Sequence changes in a minibinder against an anti-sigma regulatory factor

The target is an anti-sigma regulatory factor (Ser/Thr protein kinase) from Streptosporangiales, and the sequence shown may be one domain of it.

Target: MSDGPRLVDQAFDGGSLQAMRAALEARAVGAGMPEGRTADLVLVVHELATNVILHGSGSGRVIMTADEGMLHVRTADSAAGPPDGAWPVEPGHGLWIARSLSDLYSIVHGPEGTFVTVGFALPLPGPPSSRLTRDDADGSTTLSLTGPLDLAAATDLAAAVRAALTPGHGIVLDLGGVTGWDSSGIAAVVTARLHVGRTPGATIALTGLSEDFRHRLDCLTSAVLHDDDPSR

Starting minibinder, 82 residues: MEEIDEEMKERRKKFIRRELRKLMEKMREFIKVLKEEYGISKETILKALEEIMDEDEKELMKEVKKSENYEEFIKFLKEGLR

Computed backbone of the complex, before any changes:
């Protein structure tokens, strides 16, 4: 079983990057991708192709396919064999941009060369990317979040904590369904713990986190809670 | 020889600026809550801001520090921590 139809399948080198970008842009627009996400896709693939040109063999191949509401773009270096220094995968060469902007990101080094595959979701009507639910019991409230804990979800979580919080009340944050964290999500959890910690008799528990990540949050929260009083 | 195309270089700059402004928006509420609601010191807030950033946001800041956008970020911090 092969992948979906190849919307773009072409070789590139330093002299053909503009043609490559034009082809990617046209086919992404034709697949229904919004202008802003199309620009992101083109930037990402340009960064990947530039890595092949400047830090890899100097030429490569780009293949775009559509599958199940997602555009996949594979950027391949023409060099065969092991990738010993043929192409850097370190963040300092712009790969963090591809990881940051794409919805899927993978890199493979193998006997047939190095591939980086990125995926960009097409806009489809459907459920929200994150979901927050509330379940009340005697003296406690469980707030459960699934999906990415981005700025919008973090805002909703903060509001839900404040709405549920009264003196003597228990709050459980079930974060086991969170698929991604950024600074807004971490900030929202820290401030929720601070707010609960300064509410008489209230408690907050976090569930669904790895031990290492929970420890990171504990240390950050403790540092904020032990801040020196300027009146001292 | 890392630059191949001036148009894409400008798109990259626009991306960096866009992401910085998103990060500052995220930081603004955190700073406001810690400072105004809980009286947390400037020094502790600054440490907390570094600790909440994920790996991509840290990479973004490396790029910001090399650019004209760094002055905007420093001004943002000074105003928010006033």
């Amino acid at each position: 079983m092969s992948d979906g139809p190849r919307l773009v399948d072409q070789a590139f080198d330093g002299g053909s990057l503009q043609a490559m970008r034009a082809a990617l842009e046209a086919r992404a627009v034709g697949a229904g991708m919004p202008e802003g996400r199309t620009a992101d896709l083109v930037l990402v693939v340009h960064e990947l192709a530039t890595n092949v040109i400047l830090h890899g063999s100097g030429s490569g191949r780009v293949i775009m396919t559509a599958d199940e509401g997602m555009l996949h773009v594979r950027t391949a270096d023409s060099a065969a064999g092991p990738p010993d220094g043929a192409w850097p995968v370190e963040p300092g060469h712009g790969l963090w941009i591809a990881r940051s902007l794409s919805d899927l990101y993978s890199i493979v080094h193998g006997p047939e060369g190095t591939f980086v595959t990125v995926g960009f979701a097409l806009p489809l009507p459907g459920p929200p990317s994150s979901r927050l639910t509330r379940d009340d019991a005697d003296g406690s409230t469980t707030l459960s979040l699934t999906g990415p804990l981005d700025l919008a979800a973090a805002t909703d979580l903060a509001a839900a904590v404040r709405a549920a919080l009264t003196p003597g009340h228990g709050i459980v944050l079930d974060l086991g369904g969170v698929t991604g964290w950024d600074s807004s999500g971490i900030a929202a959890v820290v401030t929720a713990r601070l707010h609960v910690g300064r509410t008489p008799g209230a408690t907050i528990a976090l569930t669904g986190l790895s031990e290492d990540f929970r420890h990171r949050l504990d240390c950050l929260t403790s540092a904020v809670l032990h801040d020196d009083d300027p009146s001292r | 020889m890392e630059e191949i195309d001036e148009e894409m270089k400008e798109r990259r700059k626009k991306f960096i600026r866009r992401e910085l402004r998103k990060l500052m928006e995220k930081m603004r509420e955190f700073i406001k809550v810690l400072k105004e609601e809980y009286g947390i010191s400037k020094e502790t807030i600054l440490k907390a801001l570094e600790e909440i950033m994920d790996e991509d946001e840290k990479e973004l800041m490396k790029e910001v520090k090399k650019s004209e956008n760094y002055e905007e970020f420093i001004k943002f911090l000074k105003e928010g921590l006033r």

The structures described here are computed, and so is every change in binding: a model predicted them, and nobody has measured them.

1. The first design combined Met8Phe + Asp54Asn. Met8, on the first helix of the binder, packed against the target's Arg21, Val42, Leu43 and His46. Asp54, in the loop before the third helix, lay against the target's Asp182. The modelled interface improved greatly over the starting design, and this pair became the reference. Phe8 covered the same four target residues, while the side chain of Asn54 hydrogen-bonded to the backbone of the target's Trp181 and packed on that residue. Removing a negative charge from beside the target's Asp182 probably helped, but the two changes were not separated.

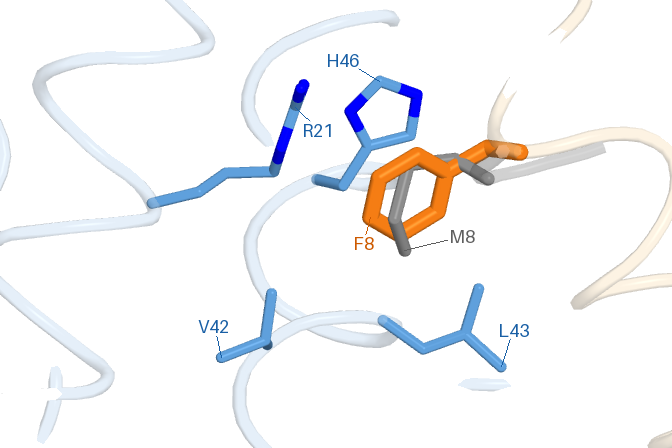
Close-up of Met8Phe with the target's Arg21, Val42, Leu43 and His46; the old side chain is gray, the new one orange and the target's residues blue. Here and below, any dashes link polar atoms that lie close in one sampled model; some don't hold up in repeat predictions, and the text doesn't count them.

2. Next came Met1Val + Phe30Tyr + Glu59Leu. In the reference, Met1 touched only the binder's own Leu54 neighborhood on the target side, namely target Leu54; Phe30, midway along the first helix, packed on the target's Ala187 and Val190; and Glu59, on the third helix, lay against the target's Pro91 and Trp96. The predicted effect was negative, so the reference stood. Tyr30 gained a hydrogen bond to the target's Ser183 but lost contact with Val190. Val1 and Leu59 largely kept their predecessors' contacts. A polar hydroxyl may suit this partly nonpolar patch less well than plain phenylalanine, though the other two changes could also have contributed.

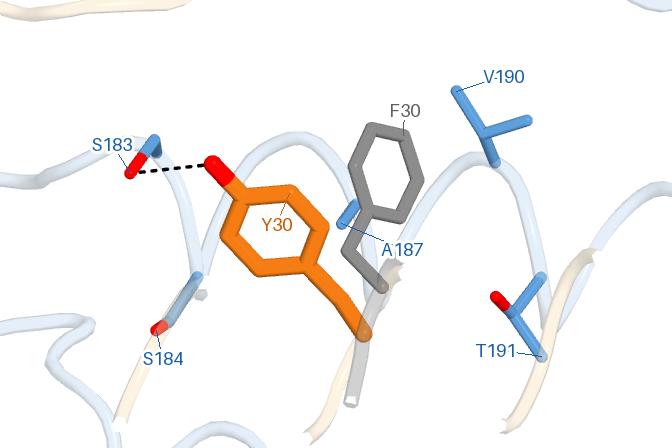
Close-up of Phe30Tyr with the target's Ser183, Ser184, Ala187, Val190 and Thr191.

3. Ile52Ala was tried alone. Ile52 sits at the end of the binder's second helix, where it packed on the target's Ser183 and Ile186. The design scored above the reference and replaced it. Ala52 met the same two target residues with a much smaller side chain, and contacts appeared elsewhere, including binder Phe30 with target Thr191 and binder Lys26 with target Leu151. The likely reason is size: a small residue may let the surrounding contacts settle better.

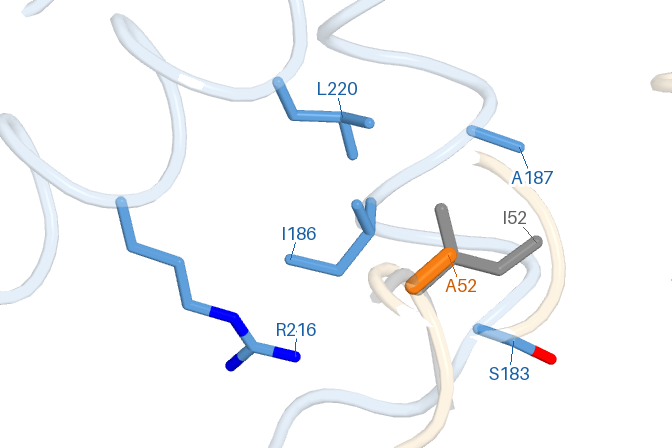
Close-up of Ile52Ala with the target's Ser183, Ile186, Ala187, Arg216 and Leu220.

4. This design carried Arg12Val + Arg18His + Ala52Gln. Arg12 and Arg18, both on the first helix, formed salt bridges with the target's Glu47 and Asp40 respectively, and Ala52 packed on the target's Ser183 and Ile186. The modelled interface deteriorated sharply, and the reference was kept. The model could not place this variant with confidence, so there are no new contacts to interpret. Valine cannot replace arginine's positive charge, which may be part of the problem, but the three changes cannot be told apart.

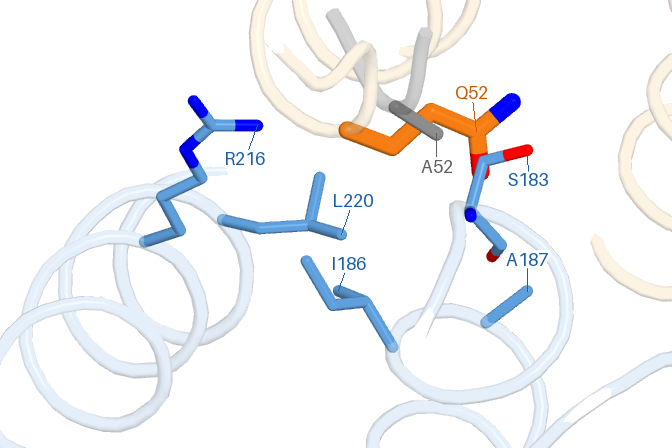
Close-up of Ala52Gln with the target's Ser183, Ile186, Ala187, Arg216 and Leu220.

5. Glu19Lys + Lys26Asn + Ala52Arg followed. Glu19 only grazed the target's Ser100 and Leu101. Lys26, farther along the same helix, packed on the target's Leu151, Asp182 and Ser184 and made a salt bridge with Asp182. Ala52 held its place against Ser183 and Ile186. The result scored far below the reference, which remained unchanged. Again the predicted pose was too uncertain to yield contacts. Asparagine is shorter than lysine and uncharged, so losing the pairing with the target's Asp182 is one plausible cause among three changes.

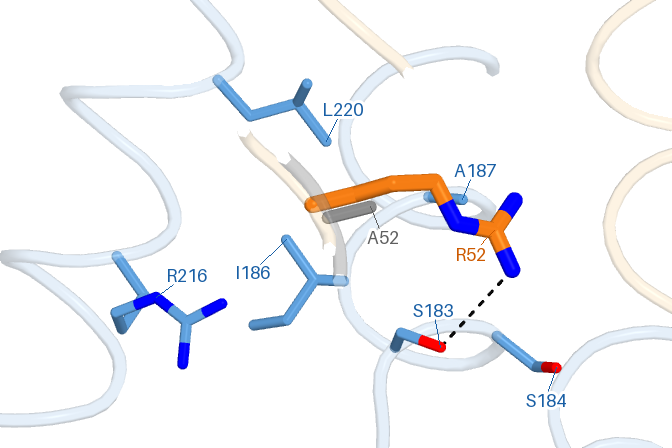
Close-up of Ala52Arg with the target's Ser183, Ser184, Ile186, Ala187, Arg216 and Leu220.

6. Glu3Tyr + Asp56His altered both ends of the interface. Glu3, near the start of the first helix, had no lasting contact with the target; Asp56, at the start of the third, formed a salt bridge with the target's Arg99. The predicted effect was negative, and the reference was retained. Tyr3 made only slight contact with the target's Gln18. His56 packed on Trp96 and Ser100 and hydrogen-bonded to Ser100, but the salt bridge was gone. Those new contacts may not have made up for the lost negative charge facing Arg99.

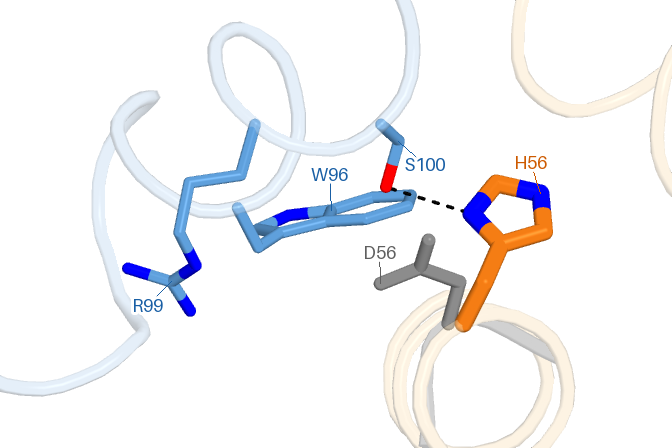
Close-up of Asp56His with the target's Trp96, Arg99 and Ser100.

7. Glu37Lys + Ser41Arg changed the end of the first helix and the loop after it. Glu37 made a salt bridge with the target's Arg162, and its backbone hydrogen-bonded to Arg198. Ser41 hydrogen-bonded to the target's Asp227 through both backbone and side chain. The modelled interface became much worse, and the reference did not change. Arg41 gained a salt bridge with Asp227 and packed on Pro230, whereas Lys37 kept the backbone bond but lost the pairing with Arg162. Placing a positive charge where a negative one had faced arginine is the likelier fault, although the design does not isolate it.

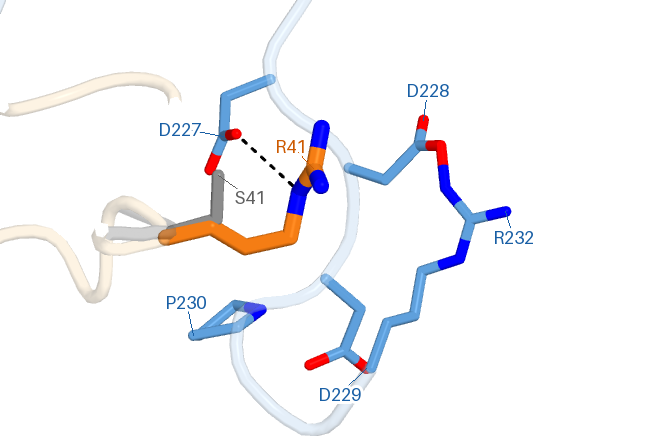
Close-up of Ser41Arg with the target's Asp227, Asp228, Asp229, Pro230 and Arg232.

8. Arg18Asn + Thr44Lys + Asp56Val touched all three helices. Arg18 paired with the target's Asp40, Thr44 hydrogen-bonded to and packed on the target's Asp227, and Asp56 paired with Arg99. This design fell far below the reference in the predictions and was not carried forward. Lys44 formed salt bridges with the target's Asp227 and Asp228, but Asn18 had no steady partner, and Val56 merely brushed Ser183, Ile186 and Arg216. Two salt bridges disappeared with the charged side chains that made them, which probably outweighed the gain at position 44.

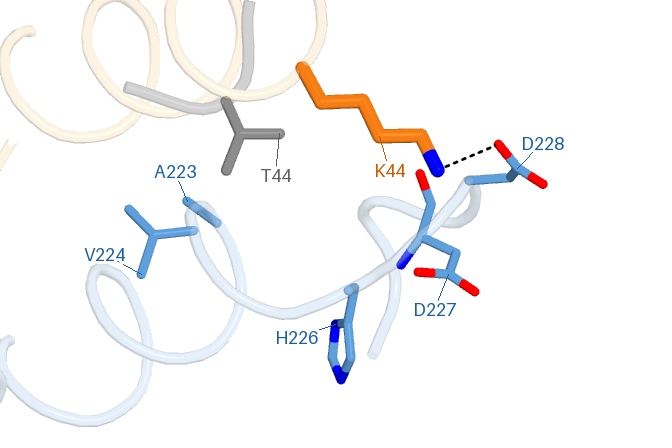
Close-up of Thr44Lys with the target's Ala223, Val224, His226, Asp227 and Asp228.

9. The next combination was Phe8Met + Leu23Ala + Glu59Gly. Phe8 packed on the target's Arg21, Val42, Leu43 and His46, Leu23 came only marginally close to Ser183, and Glu59 lay against Trp96. The predicted effect was strongly negative, leaving the reference in place. No reliable pose emerged, so the contacts cannot explain the drop. Glycine is flexible and tends to weaken helices, which makes Glu59Gly a reasonable suspect, but not a proven one.

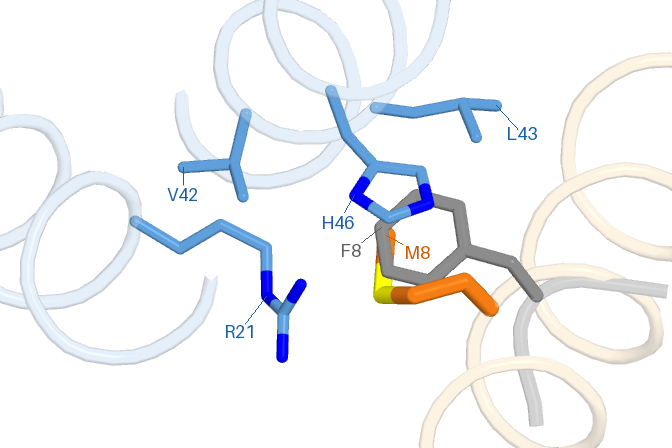
Close-up of Phe8Met with the target's Arg21, Val42, Leu43 and His46.

10. Lys26Arg + Lys32Arg + Glu36Asn all fell on the first helix. Lys26 packed on the target's Leu151, Asp182 and Ser184 and formed a salt bridge with Asp182; Lys32 and Glu36 had no steady target contact. The design scored above the reference and took its place. Arg26 reproduced every contact of Lys26, Arg32 came near the like-charged Arg162 of the target, and Asn36 remained without a partner. These contacts do not account for the gain, and none of the three changes can be credited alone.

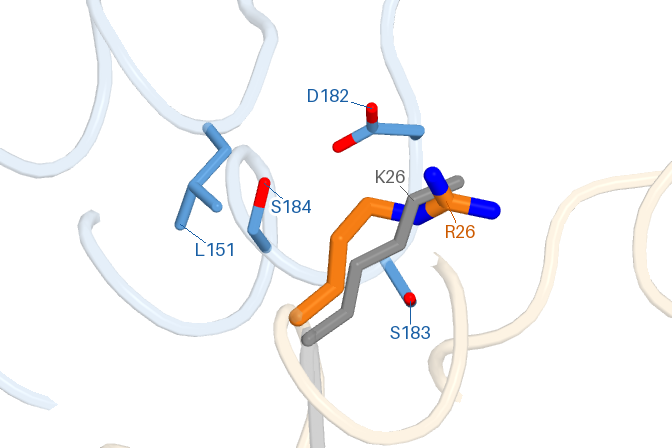
Close-up of Lys26Arg with the target's Leu151, Asp182, Ser183 and Ser184.

11. Lys66Gly was a single change on the third helix, at a position with no steady contact with the target. The modelled interface was essentially unchanged, and the reference stayed. Gly66 made no steady contact either, which fits a site away from the interface.

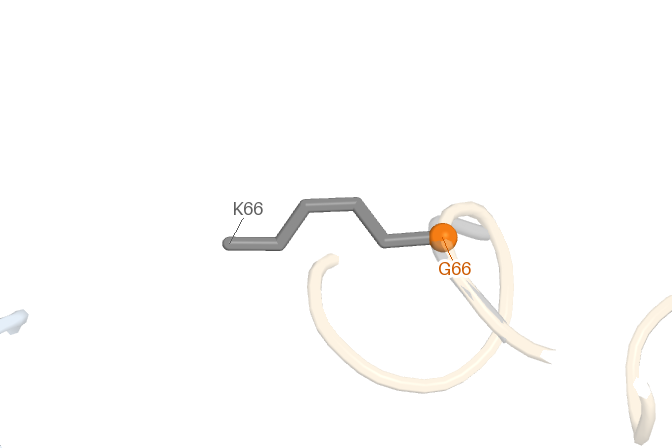
Close-up of Lys66Gly; no target residue is close enough to be drawn.

12. Phe8Tyr + Tyr38Gln + Lys58Asp came next. Phe8 covered its usual four target residues. Tyr38, near the end of the first helix, packed on the target's Leu194, His195 and Arg198 and hydrogen-bonded to them, and Lys58, on the third helix, sat near the like-charged Arg216. The modelled interface deteriorated severely, so the design was dropped. Asp58 gained a salt bridge with Arg216, but Tyr8 kept only Leu43 and His46, and Gln38 only Leu194 and Arg198. Losing the broad aromatic surface of Tyr38 is a likely contributor.

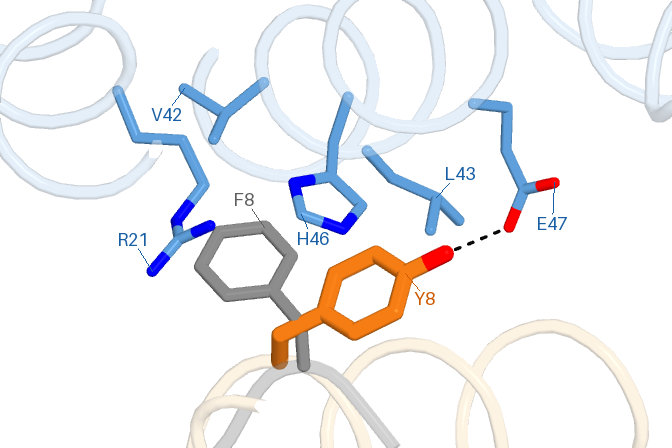
Close-up of Phe8Tyr with the target's Arg21, Val42, Leu43, His46 and Glu47.

13. Arg26Gln + Glu37His changed two charged residues of the first helix. Arg26 packed on the target's Leu151, Asp182 and Ser184 and made a salt bridge with Asp182, while Glu37 paired with Arg162 and Arg198. Predicted binding dropped a long way, and the reference held. Gln26 kept Leu151 and Ser184 and hydrogen-bonded to Asp182, but His37 was left with a faint touch on Arg198. Both changes removed a charge that had faced its opposite, the probable reason for the loss.

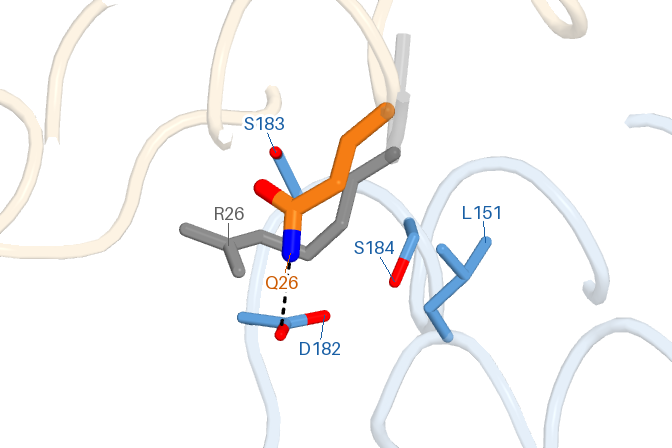
Close-up of Arg26Gln with the target's Leu151, Asp182, Ser183 and Ser184.

14. Leu60Pro stood alone. Leu60, on the third helix, packed on the target's Trp96. The design scored far below the reference, which was kept, and the model gave no trustworthy placement. Proline commonly disrupts helices, so the damage was probably to the binder's fold as much as to this one contact.

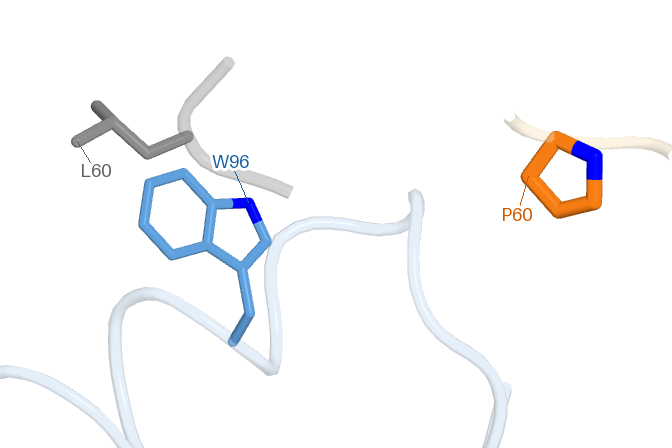
Close-up of Leu60Pro, the variant laid onto the earlier design's pose, with the target's Trp96.

15. Leu60Phe tested the same position, where leucine packed on the target's Trp96. The predicted effect was close to neutral, and the reference was not replaced. Phe60 had no steady contact with the target, and the binder's Ile16 also lost its hold on Trp96. The contacts alone would have suggested a loss, so they do not explain the result.

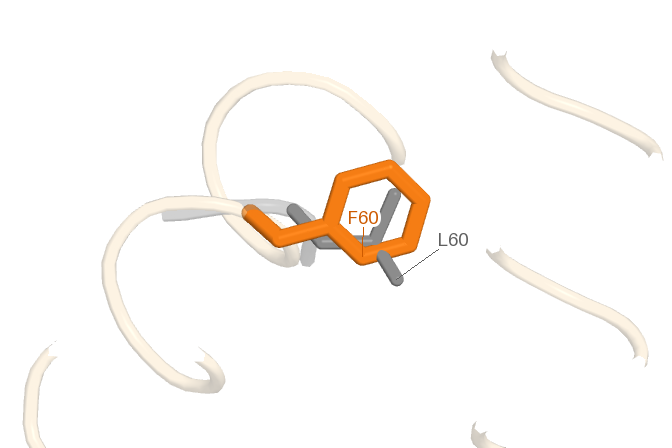
Close-up of Leu60Phe, the old binder laid onto the new pose; no target residue is close enough to be drawn.

16. Ile4Leu + Phe8Met + Arg32Lys again involved the first helix. Ile4 packed on the target's Gln18, Phe8 on Arg21, Val42, Leu43 and His46, and Arg32 lay near the like-charged Arg162. The design scored below the reference and was set aside. Leu4 kept Gln18, Met8 lost Leu43, and Lys32 had no steady contact. The smaller reach of Met8 may have mattered, but the changes came together.

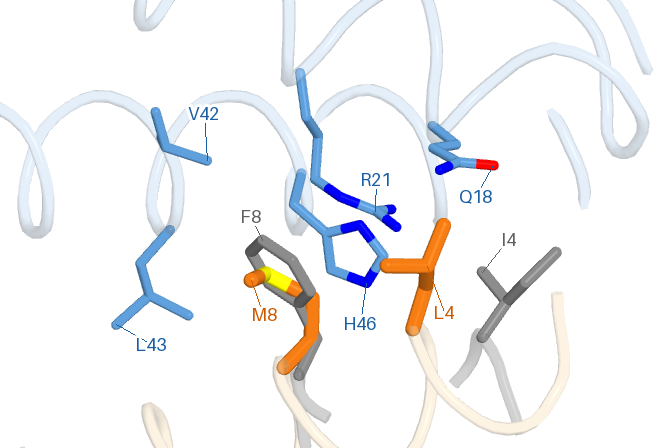
Close-up of Ile4Leu + Phe8Met with the target's Gln18, Arg21, Val42, Leu43 and His46.

17. Arg26Leu + Thr44Lys + Met53His spanned two helices and a loop. Arg26 held its salt bridge with the target's Asp182, Thr44 hydrogen-bonded to Asp227, and the backbone of Met53 hydrogen-bonded to Arg216. The modelled interface worsened drastically, and the reference survived. No confident placement was available. Leucine cannot pair with Asp182, which offers a likely but unisolated cause.

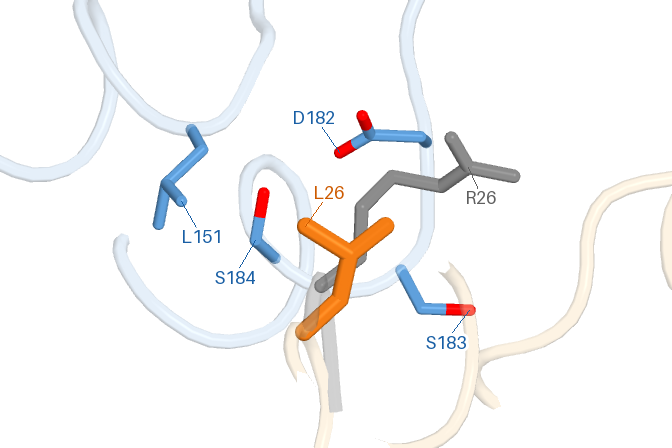
Close-up of Arg26Leu with the target's Leu151, Asp182, Ser183 and Ser184.

The best design overall was therefore the one from paragraph 10, predicted to be far better than the start. It carries Met8Phe, Lys26Arg, Lys32Arg, Glu36Asn, Ile52Ala and Asp54Asn.

Final minibinder: MEEIDEEFKERRKKFIRRELRKLMERMREFIRVLKNEYGISKETILKALEEAMNEDEKELMKEVKKSENYEEFIKFLKEGLR

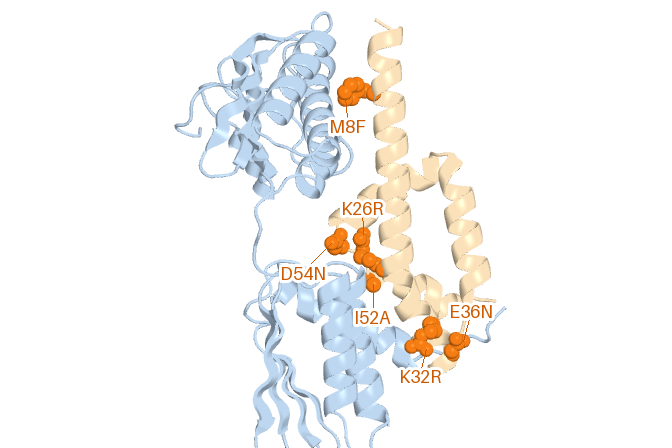
The whole final complex, with the target pale blue, the binder pale orange and the side chains that differ from the start as orange spheres.

What this target wants from a binder, as far as the predictions show, is a long first helix that matches its charges and covers its nonpolar patches. They favor a positive residue at 26, facing the target's Asp182, with arginine or lysine both workable; asparagine, glutamine and leucine all appeared in losing combinations. They also favor keeping Arg12 and Arg18 opposite Glu47 and Asp40, Glu37 opposite Arg162 and Arg198, and Asp56 opposite Arg99, though every change at these positions came with others.

Aromatic residues suit positions 8, 30 and 38. Phenylalanine is the favored choice at 8 and 30, and tyrosine at 38, again without isolated proof. Position 52 gives clearer guidance: alanine alone improved on isoleucine, while the larger, polar glutamine and arginine appeared only in designs that fell sharply. Asparagine at 54 is worth keeping, since it arrived with the large early gain.

The predictions advise against proline at 60, although phenylalanine there is tolerated, and position 66 appears free to vary. Added salt bridges deserve caution: those gained at 41, 44 and 58 did not rescue designs that had lost contacts elsewhere.